# Side-chain replacements in a minibinder against a Pseudomonadota peptidase

The site on this peptidase from Pseudomonadota mixes nonpolar side chains with acidic and basic ones across helices and neighbouring strands. A binder must cover the leucines and valines without burying nearby charges unpaired. The starting design is a helical minibinder of 77 residues that meets the site with its first and third helices.

Target sequence, possibly a single domain of the protein: MLCGAGPAPADEDHLQARALVEAGVILPLERILDQVAAEHPGRVLEVEFEREQGRYVYEIELVDDRGRVWELEYDAENAKLLEKERED

Starting binder: MELSEEEREEKERFKRQIYPSIDSLERKFRAGGGEFARELEMVRELREKVKNADLETLEKISRELFRLMLIFYKAQA

Structure prediction before any mutation:
């Protein structure tokens, strides 16, 4: 389906994130996205899983109900918002 | 060559994560009523495929579940 469009690290990072959830290291992505939806009403545009020297984060791009595009960074271990930036 | 104990264990670990994800999405799509009727059918079809899936198929199922999850959250307003 997303042939060729999926060379983005997200596909491989998604599978790695799955293993980390199984091991109890990070929260399930659904828990993160539910937290995002509760704190930032809007439509998710993209989700990326990042690994930065022992820190696991989800970068979430969303568009709010006023059409503004935001990039959010959430700690994958505790679902805390780490950073919020306007993208557009 | 036979499936190693390690491969069998990896499949079972994969399935243990996949089934809760399927359950969660089924609940979310069902709660949406008719809006997500197609997605609900897709999740149910994926559930049927998990039982006898090899590792490659489980990876494909996991990617499809991720895509379906995004469909749900992309439809939030």
């Amino acid at each position: 389906m997303l042939c060729g469009a999926g060379p983005a690290p997200a596909d491989e990072d998604h599978l790695q994130a799955r293993a980390l959830v199984e091991a109890g290291v990070i929260l399930p992505l659904e828990r993160i996205l539910d937290q995002v939806a509760a704190e930032h009403p809007g439509r998710v545009l993209e989700v990326e899983f990042e690994r930065e020297q022992g820190r696991y984060v989800y970068e979430i791009e969303l568009v709010d109900d006023r059409g503004r595009v935001w990039e959010l960074e959430y700690d994958a271990e505790n679902a805390k918002l780490l950073e919020k930036e306007r993208e557009d | 060559m036979e499936l190693s104990e390690e491969e069998r264990e990896e499949k079972e670990r994969f399935k243990r994560q996949i089934y809760p994800s399927i359950d969660s999405l089924e609940r979310k799509f069902r709660a949406g009523g008719g809006e997500f009727a197609r997605e609900l059918e897709m999740v149910r079809e994926l559930r049927e495929k998990v039982k006898n899936a090899d590792l490659e198929t489980l990876e494909k199922i996991s990617r499809e579940l991720f895509r379906l999850m995004l469909i749900f959250y992309k439809a939030q307003a």

All structures and outcomes are computed rather than measured, with each variant judged by how a structure prediction model scores its interface. Replacements are always in the binder, and each variant is compared with the parent sequence, the best design up to that point.

## 1. Positions 66 and 70

With p.Phe66Tyr/p.Leu70Met, predicted affinity rises. Both third-helix residues keep their partners: Tyr66 lies against target His14 and Leu29, and Met70 against target Val47. Binder Tyr73 also gains contact with target Glu30. These conservative replacements may refine the fit, although neither can be credited alone. The variant becomes the parent sequence.

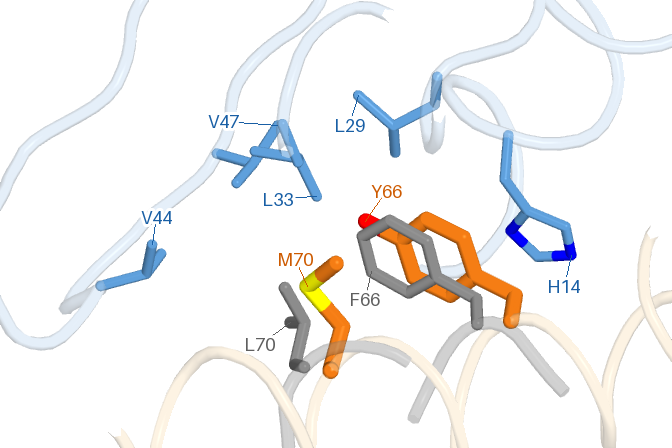
The p.Phe66Tyr/p.Leu70Met replacements near target His14, Leu29 and Val47, with old side chains gray, new ones orange and target residues blue. The close-ups each come from a single predicted structure, whose polar contacts are dashed; only those that persist from model to model count as bonds in the text.

## 2. Positions 70 and 74

The pair p.Met70His/p.Lys74Arg is far inferior by the score. The complex cannot be modelled reliably, so the new contacts are unknown. Met70 rests on target Val47, which a rigid, polar imidazole may cover poorly, while Lys74 only grazes target Arg43, Val44 and Leu45. The parent sequence stays.

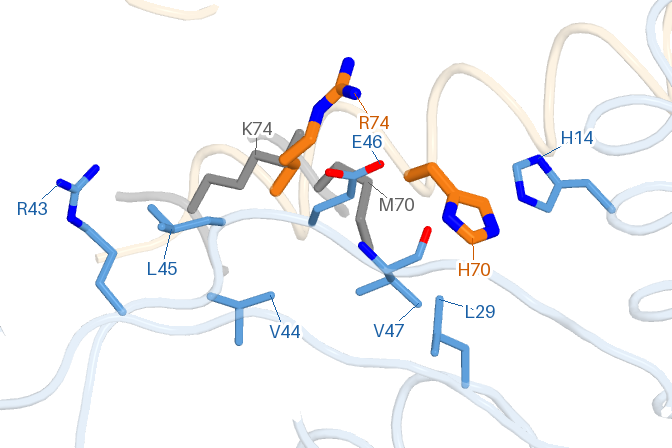
The p.Met70His/p.Lys74Arg replacements beside target Arg43 to Val47.

## 3. Positions 69 and 73

Predicted affinity falls sharply with p.Met69Phe/p.Tyr73Arg, and the binder's placement becomes uncertain. In the retained parent, Met69 contacts target Leu29, Glu30 and Leu33. Tyr73 covers target Glu30, Leu33 and Val44 and hydrogen-bonds to Asp34 and, backbone to backbone, Val44. Altering both probably disrupts a closely fitted nonpolar core.

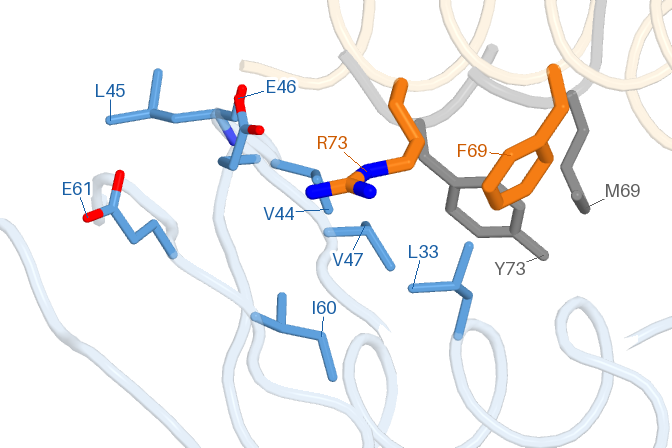
The p.Met69Phe/p.Tyr73Arg variant laid onto the parent's pose, near target Leu33, Val44 and Val47.

## 4. Positions 14 and 16

The p.Phe14Ile/p.Arg16Lys variant is expected to hurt binding and is set aside. Phe14 lies against target Arg18, whereas Ile14 only brushes target Glu22. Lys16 keeps the charge of Arg16 but loses its salt bridge to Glu22. Either loss on the first helix could explain the decline.

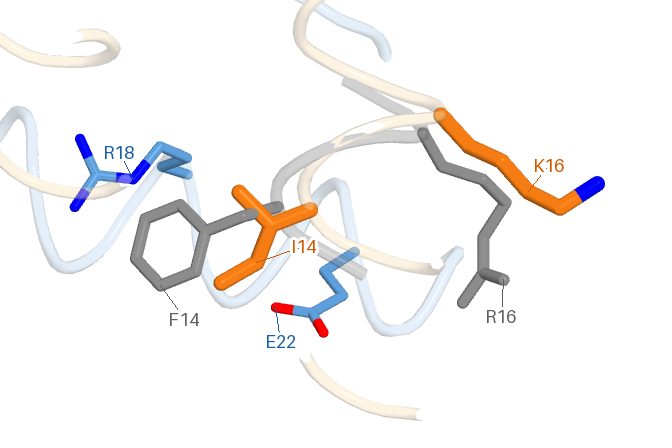
The p.Phe14Ile/p.Arg16Lys replacements with target Arg18 and Glu22.

## 5. Positions 10 and 13

For p.Glu10Leu/p.Arg13His, predicted affinity falls steeply and no dependable arrangement emerges. Leucine cannot maintain the salt bridge from Glu10 to target Arg18, and histidine is shorter and usually less charged than Arg13, which meets target Glu22. Weaker charge complementarity is a plausible cause. Neither replacement is kept.

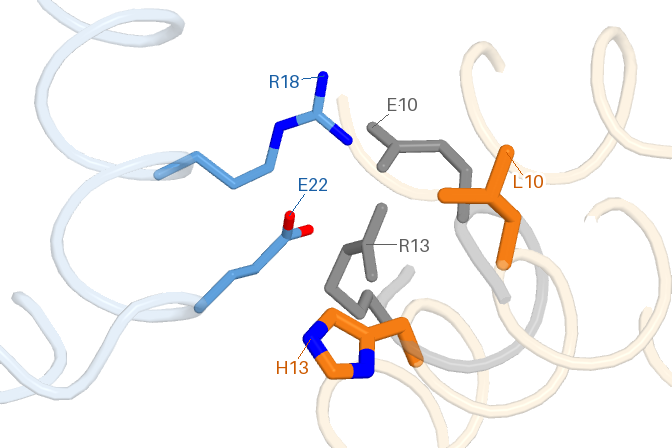
The p.Glu10Leu/p.Arg13His replacements near target Arg18 and Glu22.

## 6. Positions 17 and 21

For p.Gln17Tyr/p.Ser21Leu, predicted affinity rises steeply. Tyr17 gives up the glutamine's hydrogen bonds to target Glu22 and the Arg18 backbone, and instead spans target Arg18, Val21 and Glu22. Leu21 settles against target Glu30, which serine scarcely reaches, and binder Tyr73 gains a hydrogen bond to that residue's backbone.

Binder Arg13 loosens its contact with Glu22, and binder Ser24 and Lys28 lose polar links to Glu30. Broader coverage, including the hydrocarbon portions of charged side chains, apparently outweighs these losses. Both replacements enter the parent sequence.

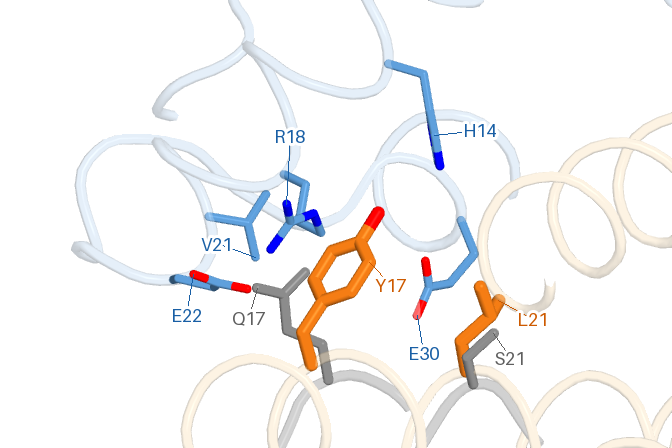
The p.Gln17Tyr/p.Ser21Leu replacements with target Arg18, Val21, Glu22 and Glu30.

## 7. Positions 75 and 76

The p.Ala75Ser/p.Gln76Leu variant is superior by the score and is carried forward. Unlike alanine, Ser75 lightly touches target Arg43. Leu76 adds a glancing contact with target Ala37 to those glutamine makes with Gly42 and Arg43. Binder Ser24 also recovers its hydrogen bond to target Glu30. These small changes do not clearly explain the gain.

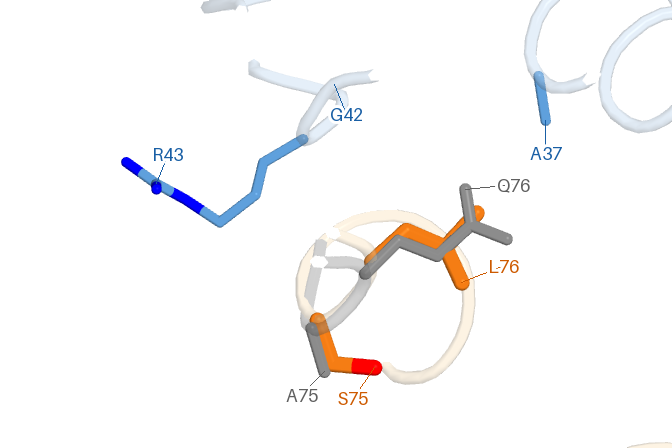
The p.Ala75Ser/p.Gln76Leu replacements near target Ala37, Gly42 and Arg43.

## 8. Positions 13 and 17

Introducing p.Arg13Tyr/p.Tyr17Arg is expected to hurt greatly, and the model no longer places the binder with certainty. Arg13 is marginal to the interface, so the likelier cause is removal of the Tyr17 ring, which also puts a positive charge near target Arg18. The parent is unchanged.

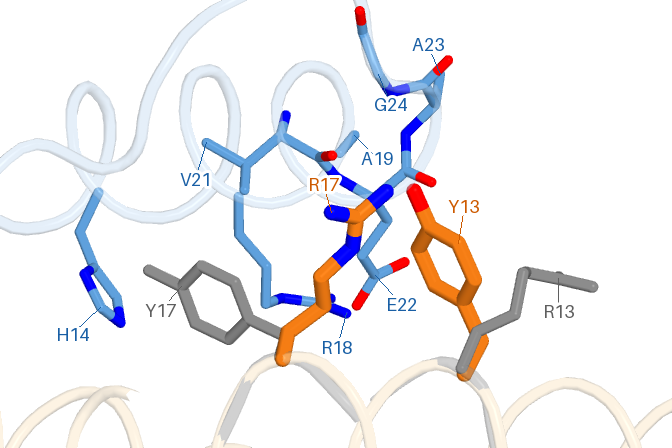
The p.Arg13Tyr/p.Tyr17Arg variant superposed on the parent's pose, with target Arg18, Val21 and Glu22.

## 9. Positions 21 and 24

By the score, p.Leu21Met/p.Ser24Lys is far inferior, with no trustworthy bound structure. Both parent residues engage target Glu30, Leu21 through packing and Ser24 through a hydrogen bond. Lysine offers a complementary charge but may be too long for this spot. The variant is discarded.

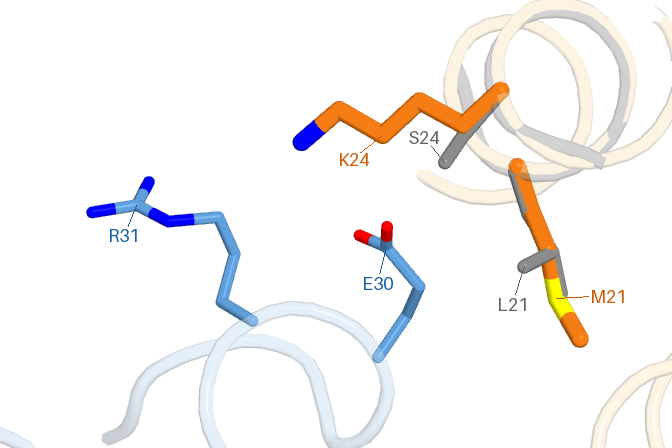
The p.Leu21Met/p.Ser24Lys variant overlaid on the parent's pose, beside target Glu30 and Arg31.

## 10. Positions 69 and 75

A large fall in predicted affinity follows p.Met69Tyr/p.Ser75Ala, leaving the binding mode unresolved. Earlier parents accommodate Ala75, so suspicion rests on Tyr69. Its rigid ring may not fit where flexible methionine meets target Leu29, Glu30 and Leu33. The parent stands.

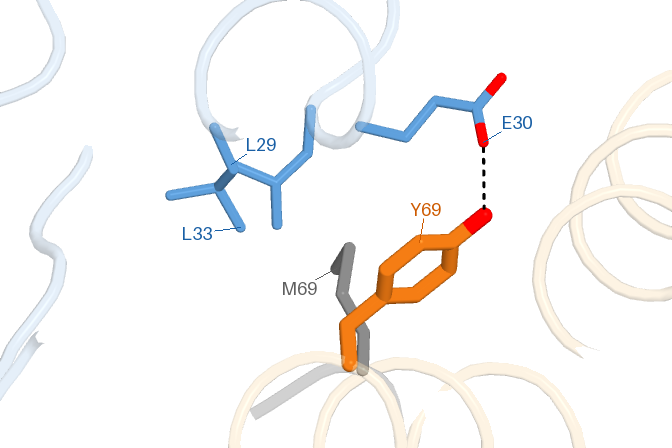
The p.Met69Tyr replacement with target Leu29, Glu30 and Leu33.

## 11. Positions 24 and 74

The combination p.Ser24Gln/p.Lys74Arg is expected to hurt binding badly and yields no credible complex. Glutamine may overreach the serine's hydrogen bond to target Glu30. Arg74, at the edge of the target strand, also occurs in variant 2, so either replacement could be responsible. Both are dropped.

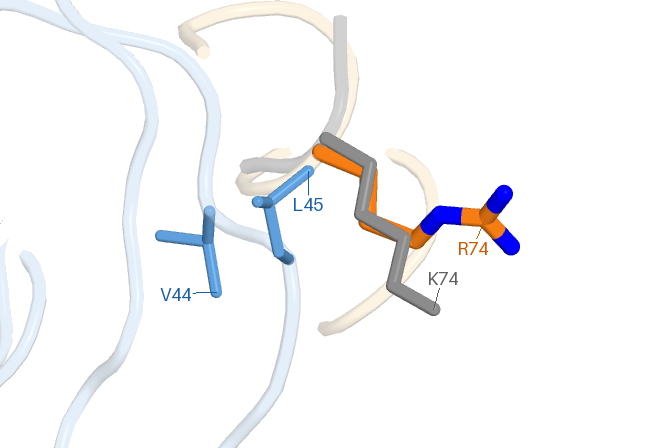
The p.Lys74Arg replacement, with the variant laid onto the parent's pose, near target Val44 and Leu45.

## 12. Positions 63 and 69

Predicted affinity falls heavily with p.Arg63Gln/p.Met69Tyr, which is not retained. The binder's position is again ill defined. Glutamine lacks the charge for the Arg63 salt bridge to target Asp11, but Tyr69 recurs from variant 10, so the value of that bridge remains uncertain.

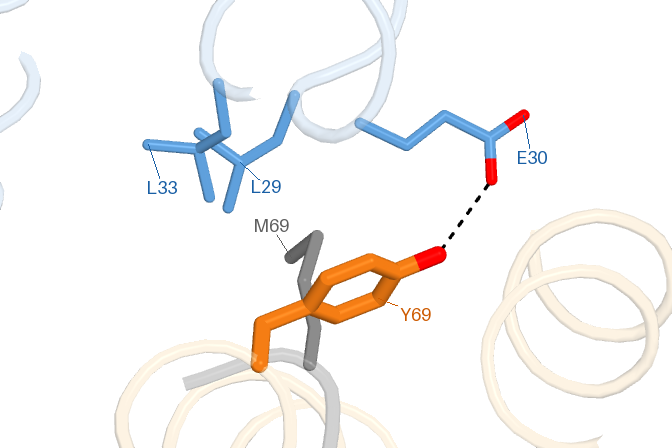
Target Leu29, Glu30 and Leu33 around the p.Met69Tyr replacement.

## 13. Positions 14 and 73

The p.Phe14Tyr/p.Tyr73Leu variant is markedly inferior by the score, and its docking is unreliable. Tyr14 keeps the kind of ring that meets target Arg18. Leu73, however, has neither the reach of tyrosine across target Leu33, Asp34 and Val44 nor a hydroxyl for hydrogen bonding, making it the likelier liability. The parent remains.

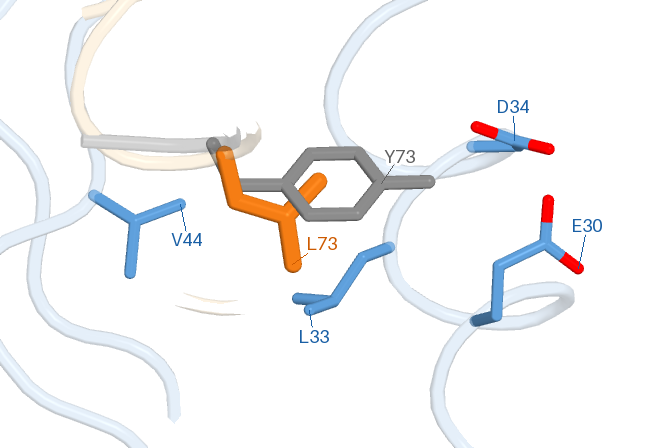
The p.Tyr73Leu replacement, with the variant superposed on the parent's pose, among target Glu30, Leu33, Asp34 and Val44.

## 14. Positions 17 and 66

With p.Tyr17Glu/p.Tyr66Phe, predicted affinity falls a long way. Glu17 forms a salt bridge to target Arg18, but sits near the like-charged Glu22 and no longer covers Val21. Phe66 keeps target His14 and Leu29 but loses the contact with Ala10 that Tyr66 makes in this parent.

Although binder Arg13 regains target Glu22, Leu21 loses target Glu30, and Tyr73 loses its bond to the Glu30 backbone and its packing against target Asp34. One new ion pair seems a poor exchange for this wider loosening, and the variant is rejected.

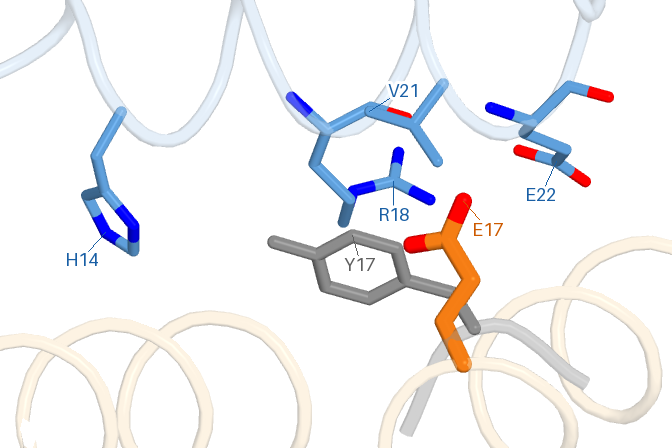
The p.Tyr17Glu replacement with target His14, Arg18, Val21 and Glu22.

## 15. Positions 14 and 74

Together, p.Phe14Met/p.Lys74Gln are expected to hurt. Met14 only skims target Arg18 and Glu22, Gln74 keeps the lysine's faint contacts, and binder Ser24 loses its bond to target Glu30. As in variant 4, the result suggests that a flat ring suits Arg18 better than an aliphatic chain. The parent is kept.

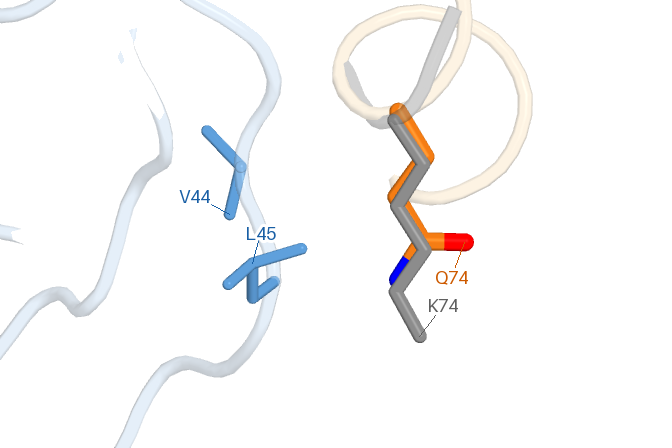
The p.Lys74Gln replacement beside target Val44 and Leu45.

## 16. Positions 14 and 24

Predicted affinity falls sharply for p.Phe14Asp/p.Ser24Lys, and the model settles on no convincing complex. Asp14 could in principle pair with target Arg18, but it removes the ring lying there. Lys24 repeats a replacement from variant 9, so the effects cannot be separated. Neither is adopted.

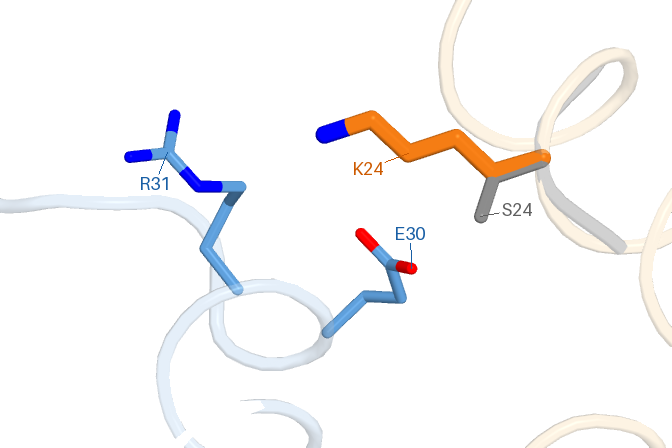
The p.Ser24Lys replacement, with the variant overlaid on the parent's pose, near target Glu30 and Arg31.

## 17. Positions 13 and 59

The p.Arg13Asn/p.Glu59Lys variant is much inferior by the score, with the binder's orientation in doubt. Arg13 hardly reaches target Glu22, whereas Glu59 forms a salt bridge with target Arg18. Reversing that charge probably turns attraction into repulsion. The parent persists.

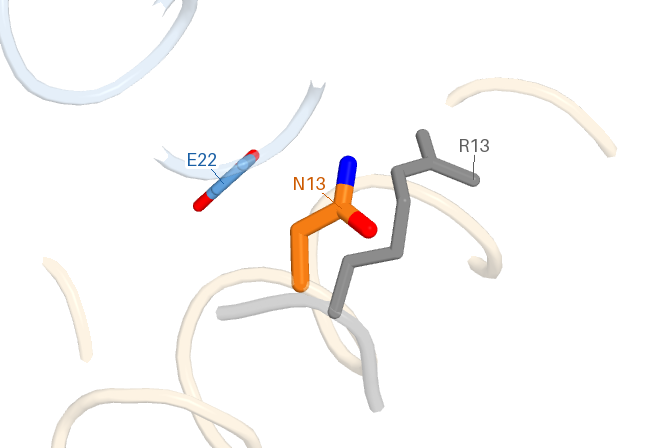
The p.Arg13Asn replacement, with the variant laid onto the parent's pose, near target Glu22.

## 18. Positions 63 and 73

Substituting p.Arg63Ile/p.Tyr73Lys is expected to hurt severely, and no reliable complex results. Isoleucine cannot form the salt bridge to target Asp11. Lysine might pair with target Asp34, but is unlikely to cover Leu33 and Val44 as the tyrosine ring does. The variant is not kept.

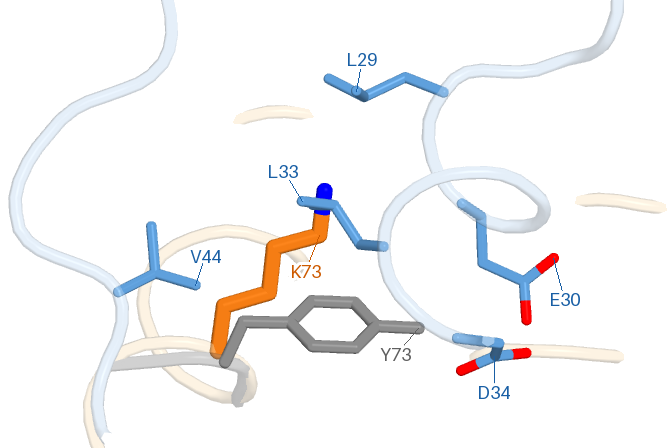
The p.Tyr73Lys replacement, with the variant superposed on the parent's pose, near target Glu30, Leu33, Asp34 and Val44.

## The resulting design

Variant 7 is the best overall, carrying p.Gln17Tyr/p.Ser21Leu/p.Phe66Tyr/p.Leu70Met/p.Ala75Ser/p.Gln76Leu. Its interface is modelled with confidence, and its predicted affinity is far above that of the starting design.

Final binder: MELSEEEREEKERFKRYIYPLIDSLERKFRAGGGEFARELEMVRELREKVKNADLETLEKISRELYRLMMIFYKSLA

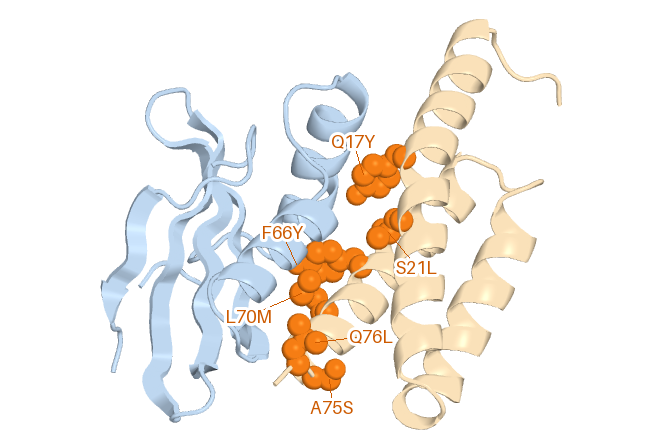
The whole final complex, with the target pale blue, the binder pale orange and side chains that differ from the start as orange spheres.

## What the target wants from a binder

Because replacements come in pairs, individual preferences are inferences. On the binder's third helix, the predictions favor Tyr66 against target Ala10, His14 and Leu29, flexible methionines at 69 and 70 over target Leu29, Leu33 and Val47, and Tyr73 for combined packing and hydrogen bonding around target Glu30, Asp34 and Val44. On the first helix, they favor aromatic rings at 14 and 17 against target Arg18, with leucine at 21 and a small hydrogen-bond donor at 24 facing target Glu30.

The favored design surrounds these contacts with polar pairs: binder Glu59 with target Arg18, binder Arg63 with target Asp11, binder Ser62 with target His14, and binder Lys28 with target Glu30 and Asp34.

The predictions argue against rings at binder position 69, long side chains at 24, arginine at 74 and a positive charge at 59. Above all, they disfavor trading the rings at 14, 17 or 73 for aliphatic or charged side chains, even where an opposite charge on the target lies close by.